# Designing a minibinder for a putative phage repressor

The surface covered by the binder belongs to a putative phage repressor from Actinomycetes. It is built mostly from strands, and offers an exposed backbone edge, a hydrophobic patch bordered by arginines, and a short loop.

Target sequence: MVAFVRLVPRAAKGWSVHRVTGASMVPALRDGDFVLVRRARPGRIRPGDVVVARHPARAGELLIIKRAARREGAGWWLLSDNEFVTSDSREFGAVPEDSVLARAVLRLRDPARIARIPKKR

Starting binder, 91 residues: MYDKEELEKLVEKKAKEYIKQGKPEEYLPPLIYLGLASLHGDPDPDEKYAKFNEDGSITFNYDDVSEESVIKIHEEFSKIFKKAKEKLKKQ

The predicted pose of the binder on its target:
């Protein structure tokens, strides 16, 4: 199951709030969580970041949310945190850096429990 | 410009509205907006710092604010919201 996130608007270098759909990032993010995302800047993504990206096979139609596991050439190897969801770079390969649109900064599940995005292990 | 006391009053007011309606998804983005607006100290909300998009998302312009400051103010909102929620449960 692939998490669905609205495309980040064209406002200059902005911050956005989007709703997570799907279970690919369980337990870090659950269906219905909101995430505060910051538009990605060249060279600012680091291993372990949770990112919003265009799906490499369906770039104009589908956004995905995954963890940036490592750089791979000029792009990123993106993985689901949910071990039962394999619709990630294991299926579609590395994602070009210019398709990585935003980095998730905060999980906004309950206003009383706003939290930084948990690191995977 | 909002000072800390004014911000706390605004967050408490929104927390009470949220609790009465019982679902966080309708009020969470506005609370985030108030936090981000307070970082700028500017009472002019007319899309200078935030745009409410037709798809329900919110875009913010905080290019001159550190990421850590953005994180801290939202964590502060969460604490204030938690206190307000606890007060209402005692009623």
């Amino acid at each position: 199951m692939v998490a669905f996130v609205r495309l980040v608007p064209r406002a200059a270098k902005g911050w956005s709030v989007h709703r997570v759909t799907g279970a690919s990032m369980v337990p870090a993010l659950r269906d219905g969580d909101f995430v505060l995302v910051r538009r990605a800047r060249p060279g600012r993504i680091r291993p372990g970041d949770v990112v919003v990206a265009r799906h490499p096979a369906r770039a104009g139609e589908l956004l995905i949310i995954k963890r940036a596991a490592r750089r791979e050439g000029a792009g990123w190897w993106l993985l689901s945190d949910n071990e039962f969801v394999t619709s990630d770079s294991r299926e579609f390969g590395a994602v070009p850096e210019d398709s990585v649109l935003a980095r998730a900064v905060l999980r906004l599940r309950d206003p009383a429990r706003i939290a930084r995005i948990p690191k995977k292990r | 410009m909002y000072d800390k006391e004014e911000l706390e009053k605004l967050v408490e007011k929104k927390a009470k509205e949220y609790i009465k309606q019982g679902k966080p998804e309708e009020y969470l983005p506005p609370l985030i907006y108030l936090g981000l607006a307070s970082l700028h100290g500017d009472p002019d909300p007319d899309e200078k710092y935030a745009k409410f998009n037709e798809d329900g998302s919110i875009t913010f312009n905080y290019d001159d604010v550190s990421e850590e400051s953005v994180i801290k103010i939202h964590e502060e909102f969460s604490k204030i919201f938690k206190k307000a929620k606890e007060k209402l449960k005692k009623q």

Initially, the binder's first strand pairs with target Trp15 and Val17, while its second helix covers target Phe34 and Leu108. Its third helix crosses target Val105 and Leu106 to reach the loop at target Pro111 and Ala112, pairing glutamates with arginines along the way.

Every structure and change in binding described here is computed, not measured. Each design makes two swaps in the baseline, the best binder so far, so an outcome belongs to the pair.

## E68Q and I71M

After E68Q and I71M, the binder is predicted to show a large loss in affinity relative to the baseline. In the third helix, binder Glu68 forms a salt bridge with target Arg116, and binder Ile71 rests against target Val105, Leu106 and Arg116. Glutamine removes the charge, and flexible methionine may fit less snugly than branched isoleucine. The variant cannot be placed reliably, so its contacts are unknown.

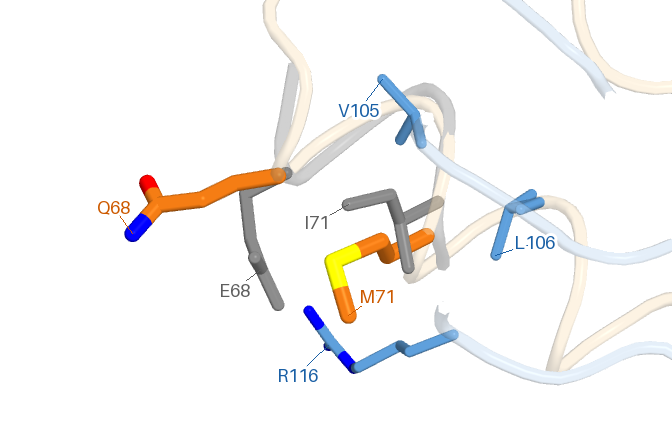
E68Q and I71M overlaid on the earlier pose near target Val105, Leu106 and Arg116, with old side chains gray, new ones orange and target residues blue. Only one of the repeated predictions is pictured each time, with dashes for its possible hydrogen bonds; the discussion ignores those that don't recur across predictions.

## F60W and V70L

Here F60W and V70L are examined. Predicted binding is greatly diminished by them. Binder Phe60, in the first strand, and Val70, in the third helix, both lie against target Trp15, and Phe60 also pairs with its backbone. Enlarging both side chains may crowd this tryptophan, though no dependable complex emerges to confirm it.

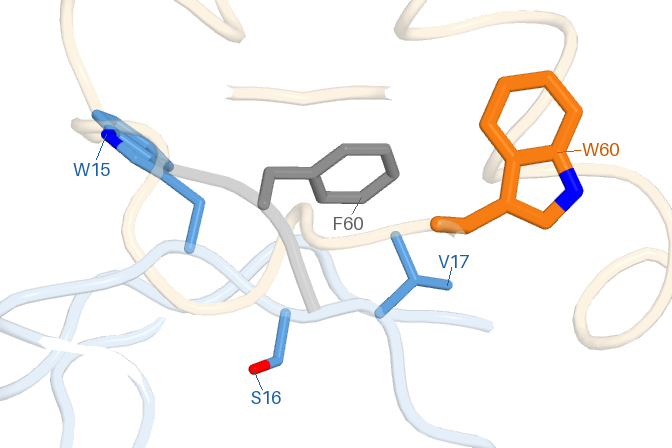
F60W overlaid on the earlier pose, beside target Trp15, Ser16 and Val17.

## Y62W and F81I

The Y62W and F81I variant is expected to bind much less strongly. Binder Tyr62 reaches target Trp15 from a loop, while binder Phe81 covers target Pro111 and Ala112 from the third helix. Tryptophan needs more room, and isoleucine lacks the flat aromatic face that suits proline. Either could matter, but the new arrangement is uncertain.

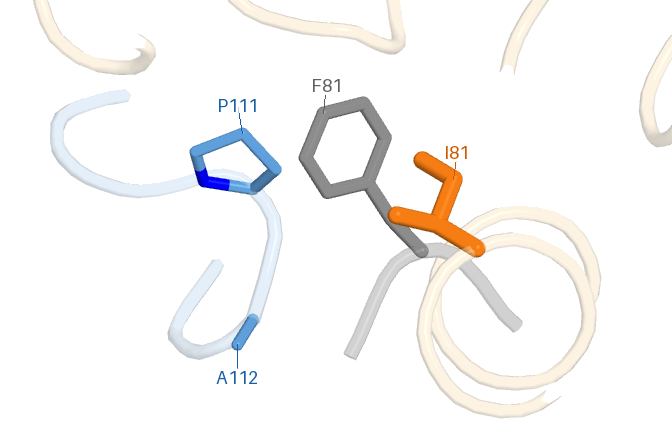
F81I beside target Pro111 and Ala112.

## V70Y and S78F

Introducing V70Y and S78F into the third helix sharply lowers predicted affinity. Binder Ser78 hydrogen-bonds to the target backbone from Pro111 through Ile114. Phenylalanine has no hydroxyl and is probably too large for that niche, while tyrosine at binder position 70 may crowd target Trp15. The variant finds no convincing placement.

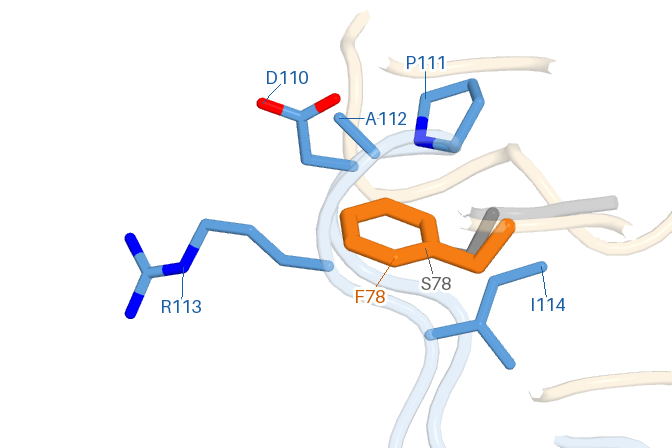
S78F overlaid on the earlier pose, with target Asp110 through Ile114.

## E67Y and E68W

If E67Y and E68W are introduced, binding is predicted to weaken greatly. Binder Glu67, in the third helix, lies against target Trp15 and Val105 and forms salt bridges with target Arg38 and Arg103. Binder Glu68 pairs with target Arg116. No reliable pose results, plausibly because bulky neutral rings replace charges that complement this basic border.

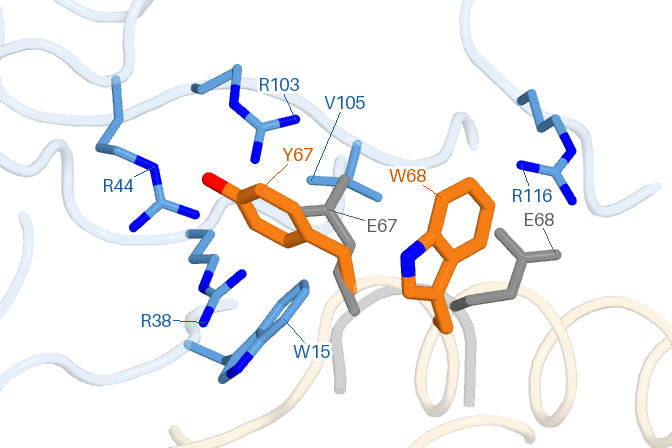
E67Y and E68W overlaid on the earlier pose, near target Trp15, Arg38, Arg103 and Arg116.

## Y27F and I58L

After Y27F and I58L, the binder shows a large gain in computed affinity, and this design becomes the baseline. Binder Tyr27, in the second helix, has no stable target contact, whereas phenylalanine grazes target Pro111. In the strand, binder Ile58 pairs with the backbone of target Val17, whereas leucine only brushes target Leu7, Ser16 and Val17.

These local changes hardly explain the gain. Elsewhere, binder Leu28 now meets target Asp110 and binder Leu36 meets target Trp15, suggesting that the second helix settles more closely.

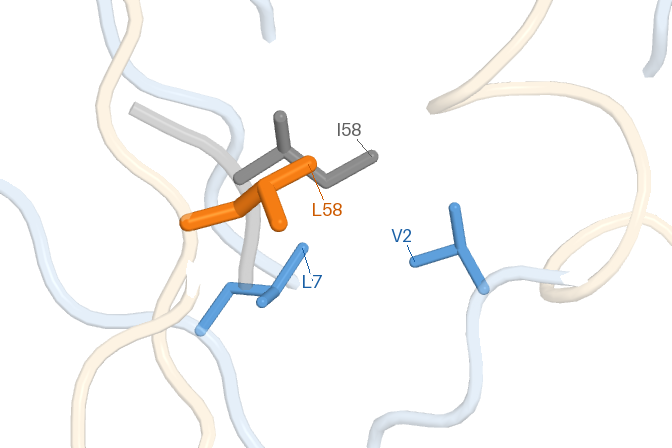
I58L with target Val2 and Leu7.

## K16I and L34Y

Here K16I and L34Y are examined, and modelled binding is diminished. Neither position, in the first and second helices respectively, holds the target before or after. Yet the binder shifts: its Ile32 leaves target Val17 and Leu108, while its Pro29 gains target Phe34. The swaps may act indirectly, through the binder's own packing.

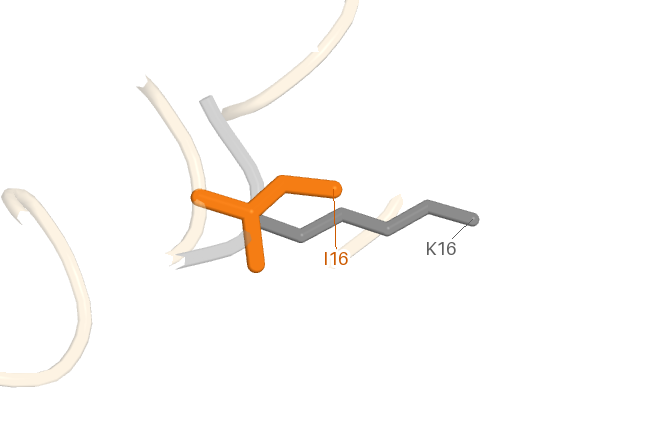
K16I with the old binder overlaid on the new pose and no target residue close enough to draw.

## Y2K and S69T

The Y2K and S69T variant is predicted to bind far less strongly. Binder position 2, near the amino terminus, and position 69, in the third helix, lack lasting target contacts in either form. Binder Tyr18, Leu28 and Leu36 lose target Pro111, Phe34 and Trp15 respectively, but the contacts do not reveal why.

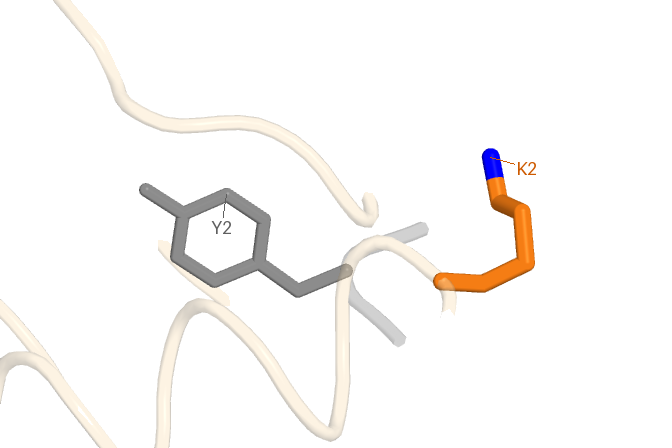
Y2K with the old binder overlaid on the new pose and no target residue nearby.

## P24S and T59N

Introducing P24S and T59N greatly lowers computed affinity. Binder position 24, in the second helix, only skims the target with either side chain. In the strand, binder Thr59 rests on target Lys13, whereas asparagine merely brushes target Trp15 and Ser16. The binder shifts and its Tyr62 loses a backbone hydrogen bond to target Trp15, suggesting a looser hold on the strand edge.

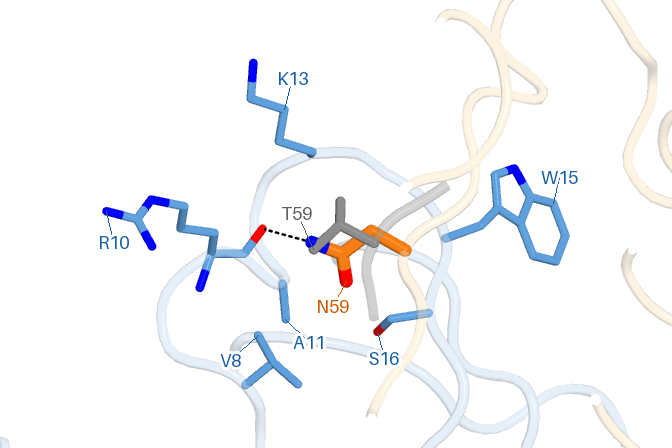
T59N near target Lys13, Trp15 and Ser16.

## T59Y and K82I

If T59Y and K82I are introduced, binding is expected to improve greatly. Both are carried forward into the new baseline. Binder Tyr59 exchanges threonine's contact with target Lys13 for target Ser16 and His18, a stretch that a broad ring can span. In the third helix, binder Ile82 sits against target Ala112, which lysine scarcely reaches.

Binder Leu58 also settles onto target Val17, and binder Val65 gains target Trp15 and a backbone hydrogen bond to target Arg38. The added packing apparently outweighs losses such as the bond from binder Ser78 to target Ile114.

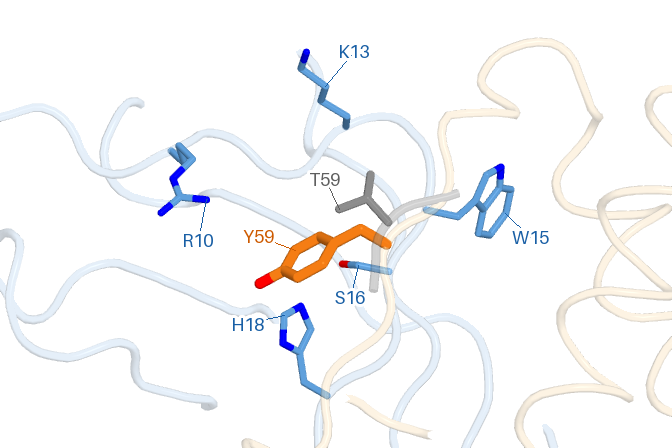
T59Y near target Lys13, Ser16 and His18.

## E67Y and S78D

After E67Y and S78D, the binder is expected to show a large loss in affinity. Tyrosine cannot replace the salt bridges from binder Glu67 to target Arg38 and Arg103. Unlike binder Ser78, charged aspartate cannot donate a side-chain hydrogen bond, which may leave it mismatched with the backbone of target Pro111 and Ala112. The new pose is unresolved.

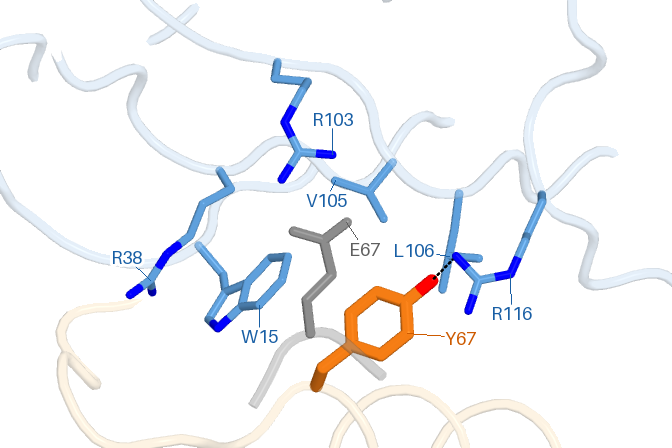
E67Y among target Trp15, Arg38, Arg103 and Val105.

## F52V and E75Q

Here F52V and E75Q are examined. They diminish predicted binding. Binder Phe52 reaches from a loop to target Val17 and Phe34, contacts that the shorter valine loses. In the third helix, binder Glu75 forms a salt bridge with target Arg116, whereas glutamine only skims target Ile114 through Arg116. Lost hydrophobic cover and lost charge pairing may both contribute.

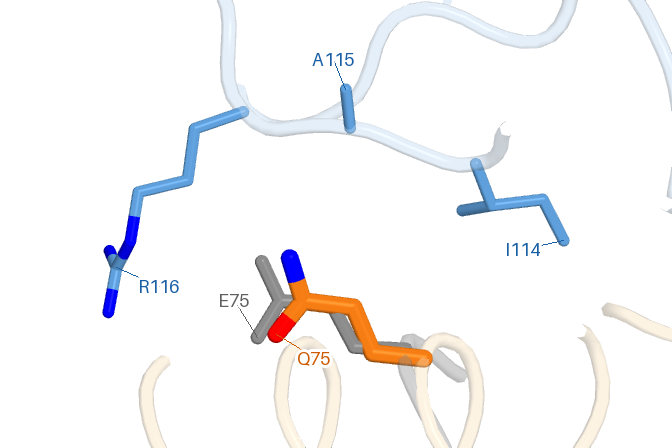
E75Q beside target Ile114, Ala115 and Arg116.

## F52L and S78N

The F52L and S78N variant is modelled as binding much less strongly. Leucine at binder position 52, like valine, loses target Val17 and Phe34, suggesting that hydrophobicity without reach is insufficient. Binder Asn78 keeps serine's hydrogen bond to target Pro111 but not that to Ala112. Farther away, binder Tyr59 loses target His18.

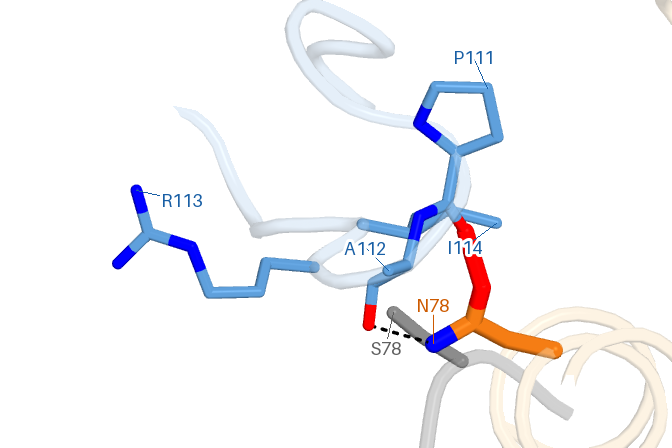
S78N with target Pro111 through Ile114.

## G56D and F81L

Introducing G56D and F81L sharply lowers expected affinity. Binder Gly56, in the first strand, lightly touches target Val17 through Arg19 and Phe34, so there may be little room for aspartate despite the nearby positive charge. Leucine at binder position 81, like isoleucine earlier, removes the ring covering target Pro111. Without a trustworthy pose, both explanations remain tentative.

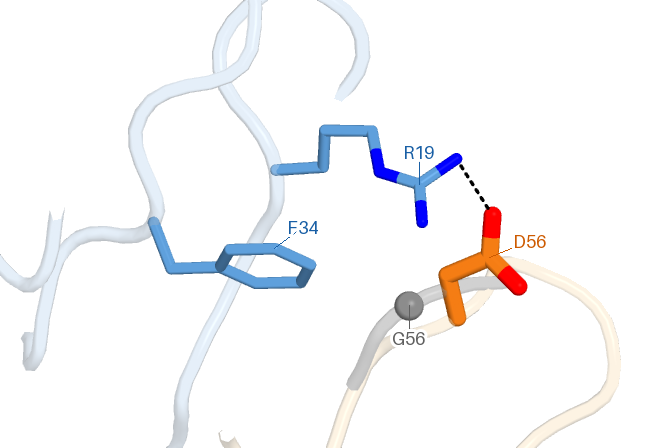
G56D near target Arg19 and Phe34.

## P24S and L34Y

If P24S and L34Y are introduced, computed binding weakens greatly. Binder Pro24 only grazes target Pro111, serine loses even that, and position 34 makes no lasting contact either way. The binder shifts, its Ile32, Leu36 and Phe52 losing target Leu108, Trp15 and Phe34 respectively. Both swaps accompany shifts in earlier designs too, hinting that these positions help seat the second helix.

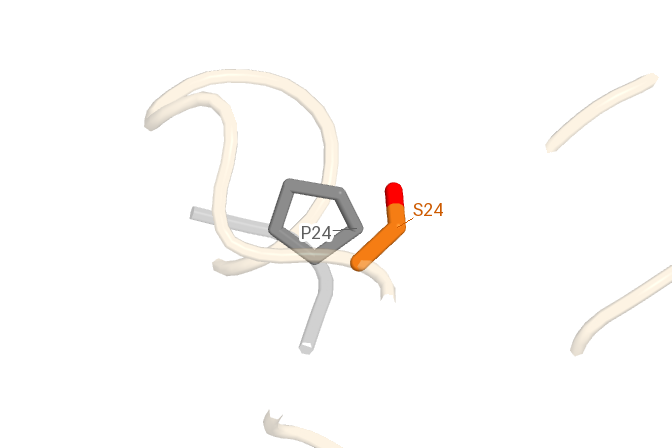
P24S with the old binder overlaid on the new pose and no target residue within drawing range.

## V65S and I71W

After V65S and I71W, the binder shows a large predicted loss in affinity. Binder Val65, in a loop, leans on target Trp15, for which serine offers less nonpolar surface. Tryptophan may overfill the space that binder Ile71 occupies against target Val105, Leu106 and Arg116. The variant's contacts cannot be established.

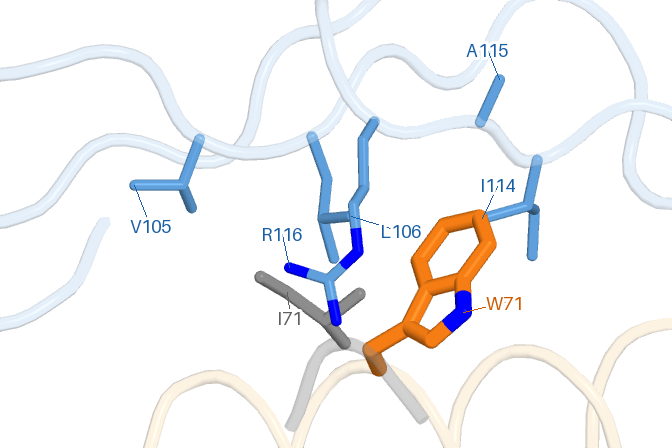
I71W near target Val105, Leu106 and Arg116.

## D63G and I71Y

Here D63G and I71Y are examined, and predicted binding is much diminished. Binder Asp63, in a loop, touches target Gly14 and forms a salt bridge with target Arg39. Glycine makes a backbone hydrogen bond to target Arg38 instead. Binder Tyr71 keeps target Leu106 and Arg116 but loses Val105, and binder Tyr59 leaves target Ser16 and His18, suggesting that the disturbance spreads to the strand.

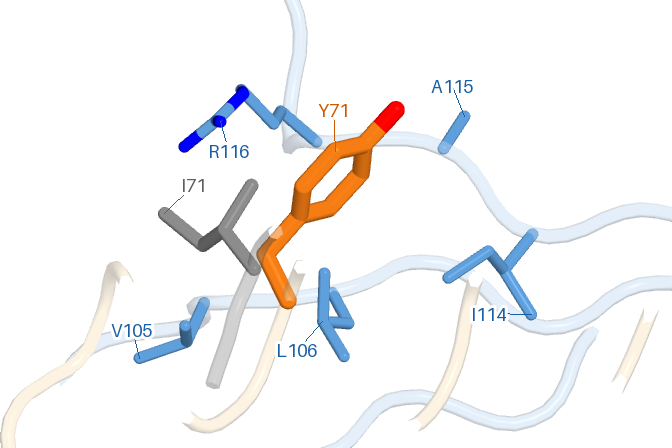
I71Y with target Val105, Leu106 and Arg116.

## D63N and I71F

The D63N and I71F variant is expected to bind far less strongly. Asparagine resembles binder Asp63 in shape but lacks its charge for target Arg39. Phenylalanine again puts a ring at binder position 71, where compact isoleucine seems better suited to target Val105 and Leu106. No reliable complex is available to check either idea.

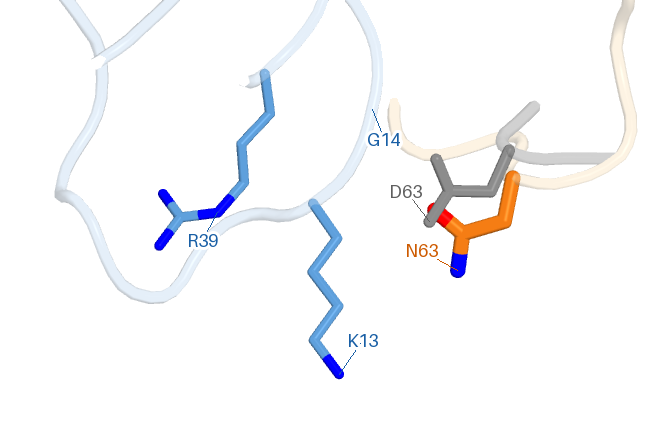
D63N near target Lys13, Gly14 and Arg39.

## L58I and V65L

Introducing L58I and V65L greatly lowers modelled affinity. Restoring isoleucine at binder position 58 preserves backbone pairing with target Val17 but loses leucine's packing against it. Binder Leu65 gives up valine's contact with target Trp15 and backbone bond to target Arg38. The second helix loses contacts too, so side-chain shape appears to matter even among similar hydrophobic residues.

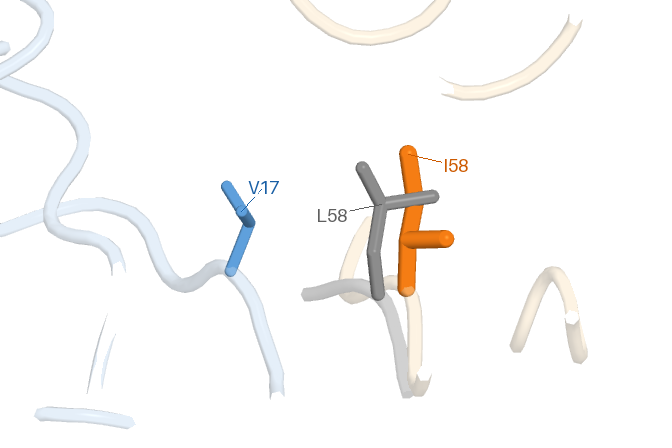
L58I beside target Val17.

## The resulting binder and what the target wants

The best design overall carries Y27F, I58L, T59Y and K82I. It is predicted to bind far better than the starting binder, with a confidently modelled interface.

Final sequence: MYDKEELEKLVEKKAKEYIKQGKPEEFLPPLIYLGLASLHGDPDPDEKYAKFNEDGSLYFNYDDVSEESVIKIHEEFSKIFIKAKEKLKKQ

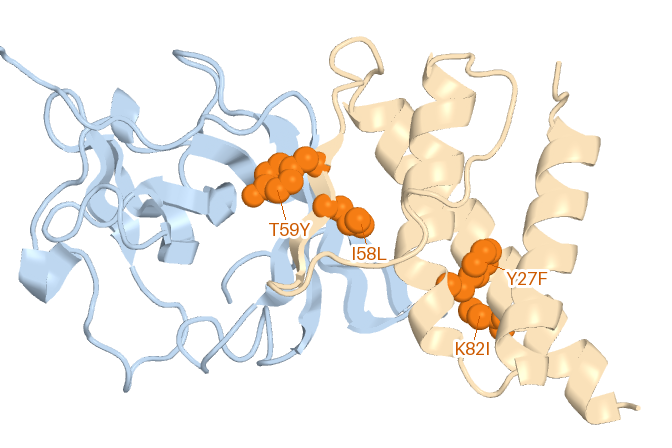
The final complex, with the target pale blue, the binder pale orange and the side chains changed from the start as orange spheres.

Along the target's strand edge, the predictions favor backbone pairing through binder Leu58 and Phe60, with an aromatic Tyr59 across target Ser16 and His18. Target Trp15 is surrounded by nonpolar binder residues Leu36, Phe60, Val65 and Val70. Binder Leu28, Ile32 and Phe52 cover the adjoining hydrophobic patch, and branched Ile71 fits against target Val105 and Leu106.

At the loop of target Pro111 and Ala112, the predictions favor a small hydrogen-bond donor, binder Ser78, amid nonpolar Phe27, Leu31, Phe81 and Ile82. Around the border they favor acids: binder Asp63 for target Arg39, Glu67 for target Arg38 and Arg103, and Glu75 for target Arg116.

The predictions argue against neutralizing those acids, enlarging binder positions 70, 71 or 78, removing the rings at 52 or 81, or disturbing Pro24 and Leu34 despite their scant contact with the target. Since every swap comes with a partner, these preferences are inferred from pairs.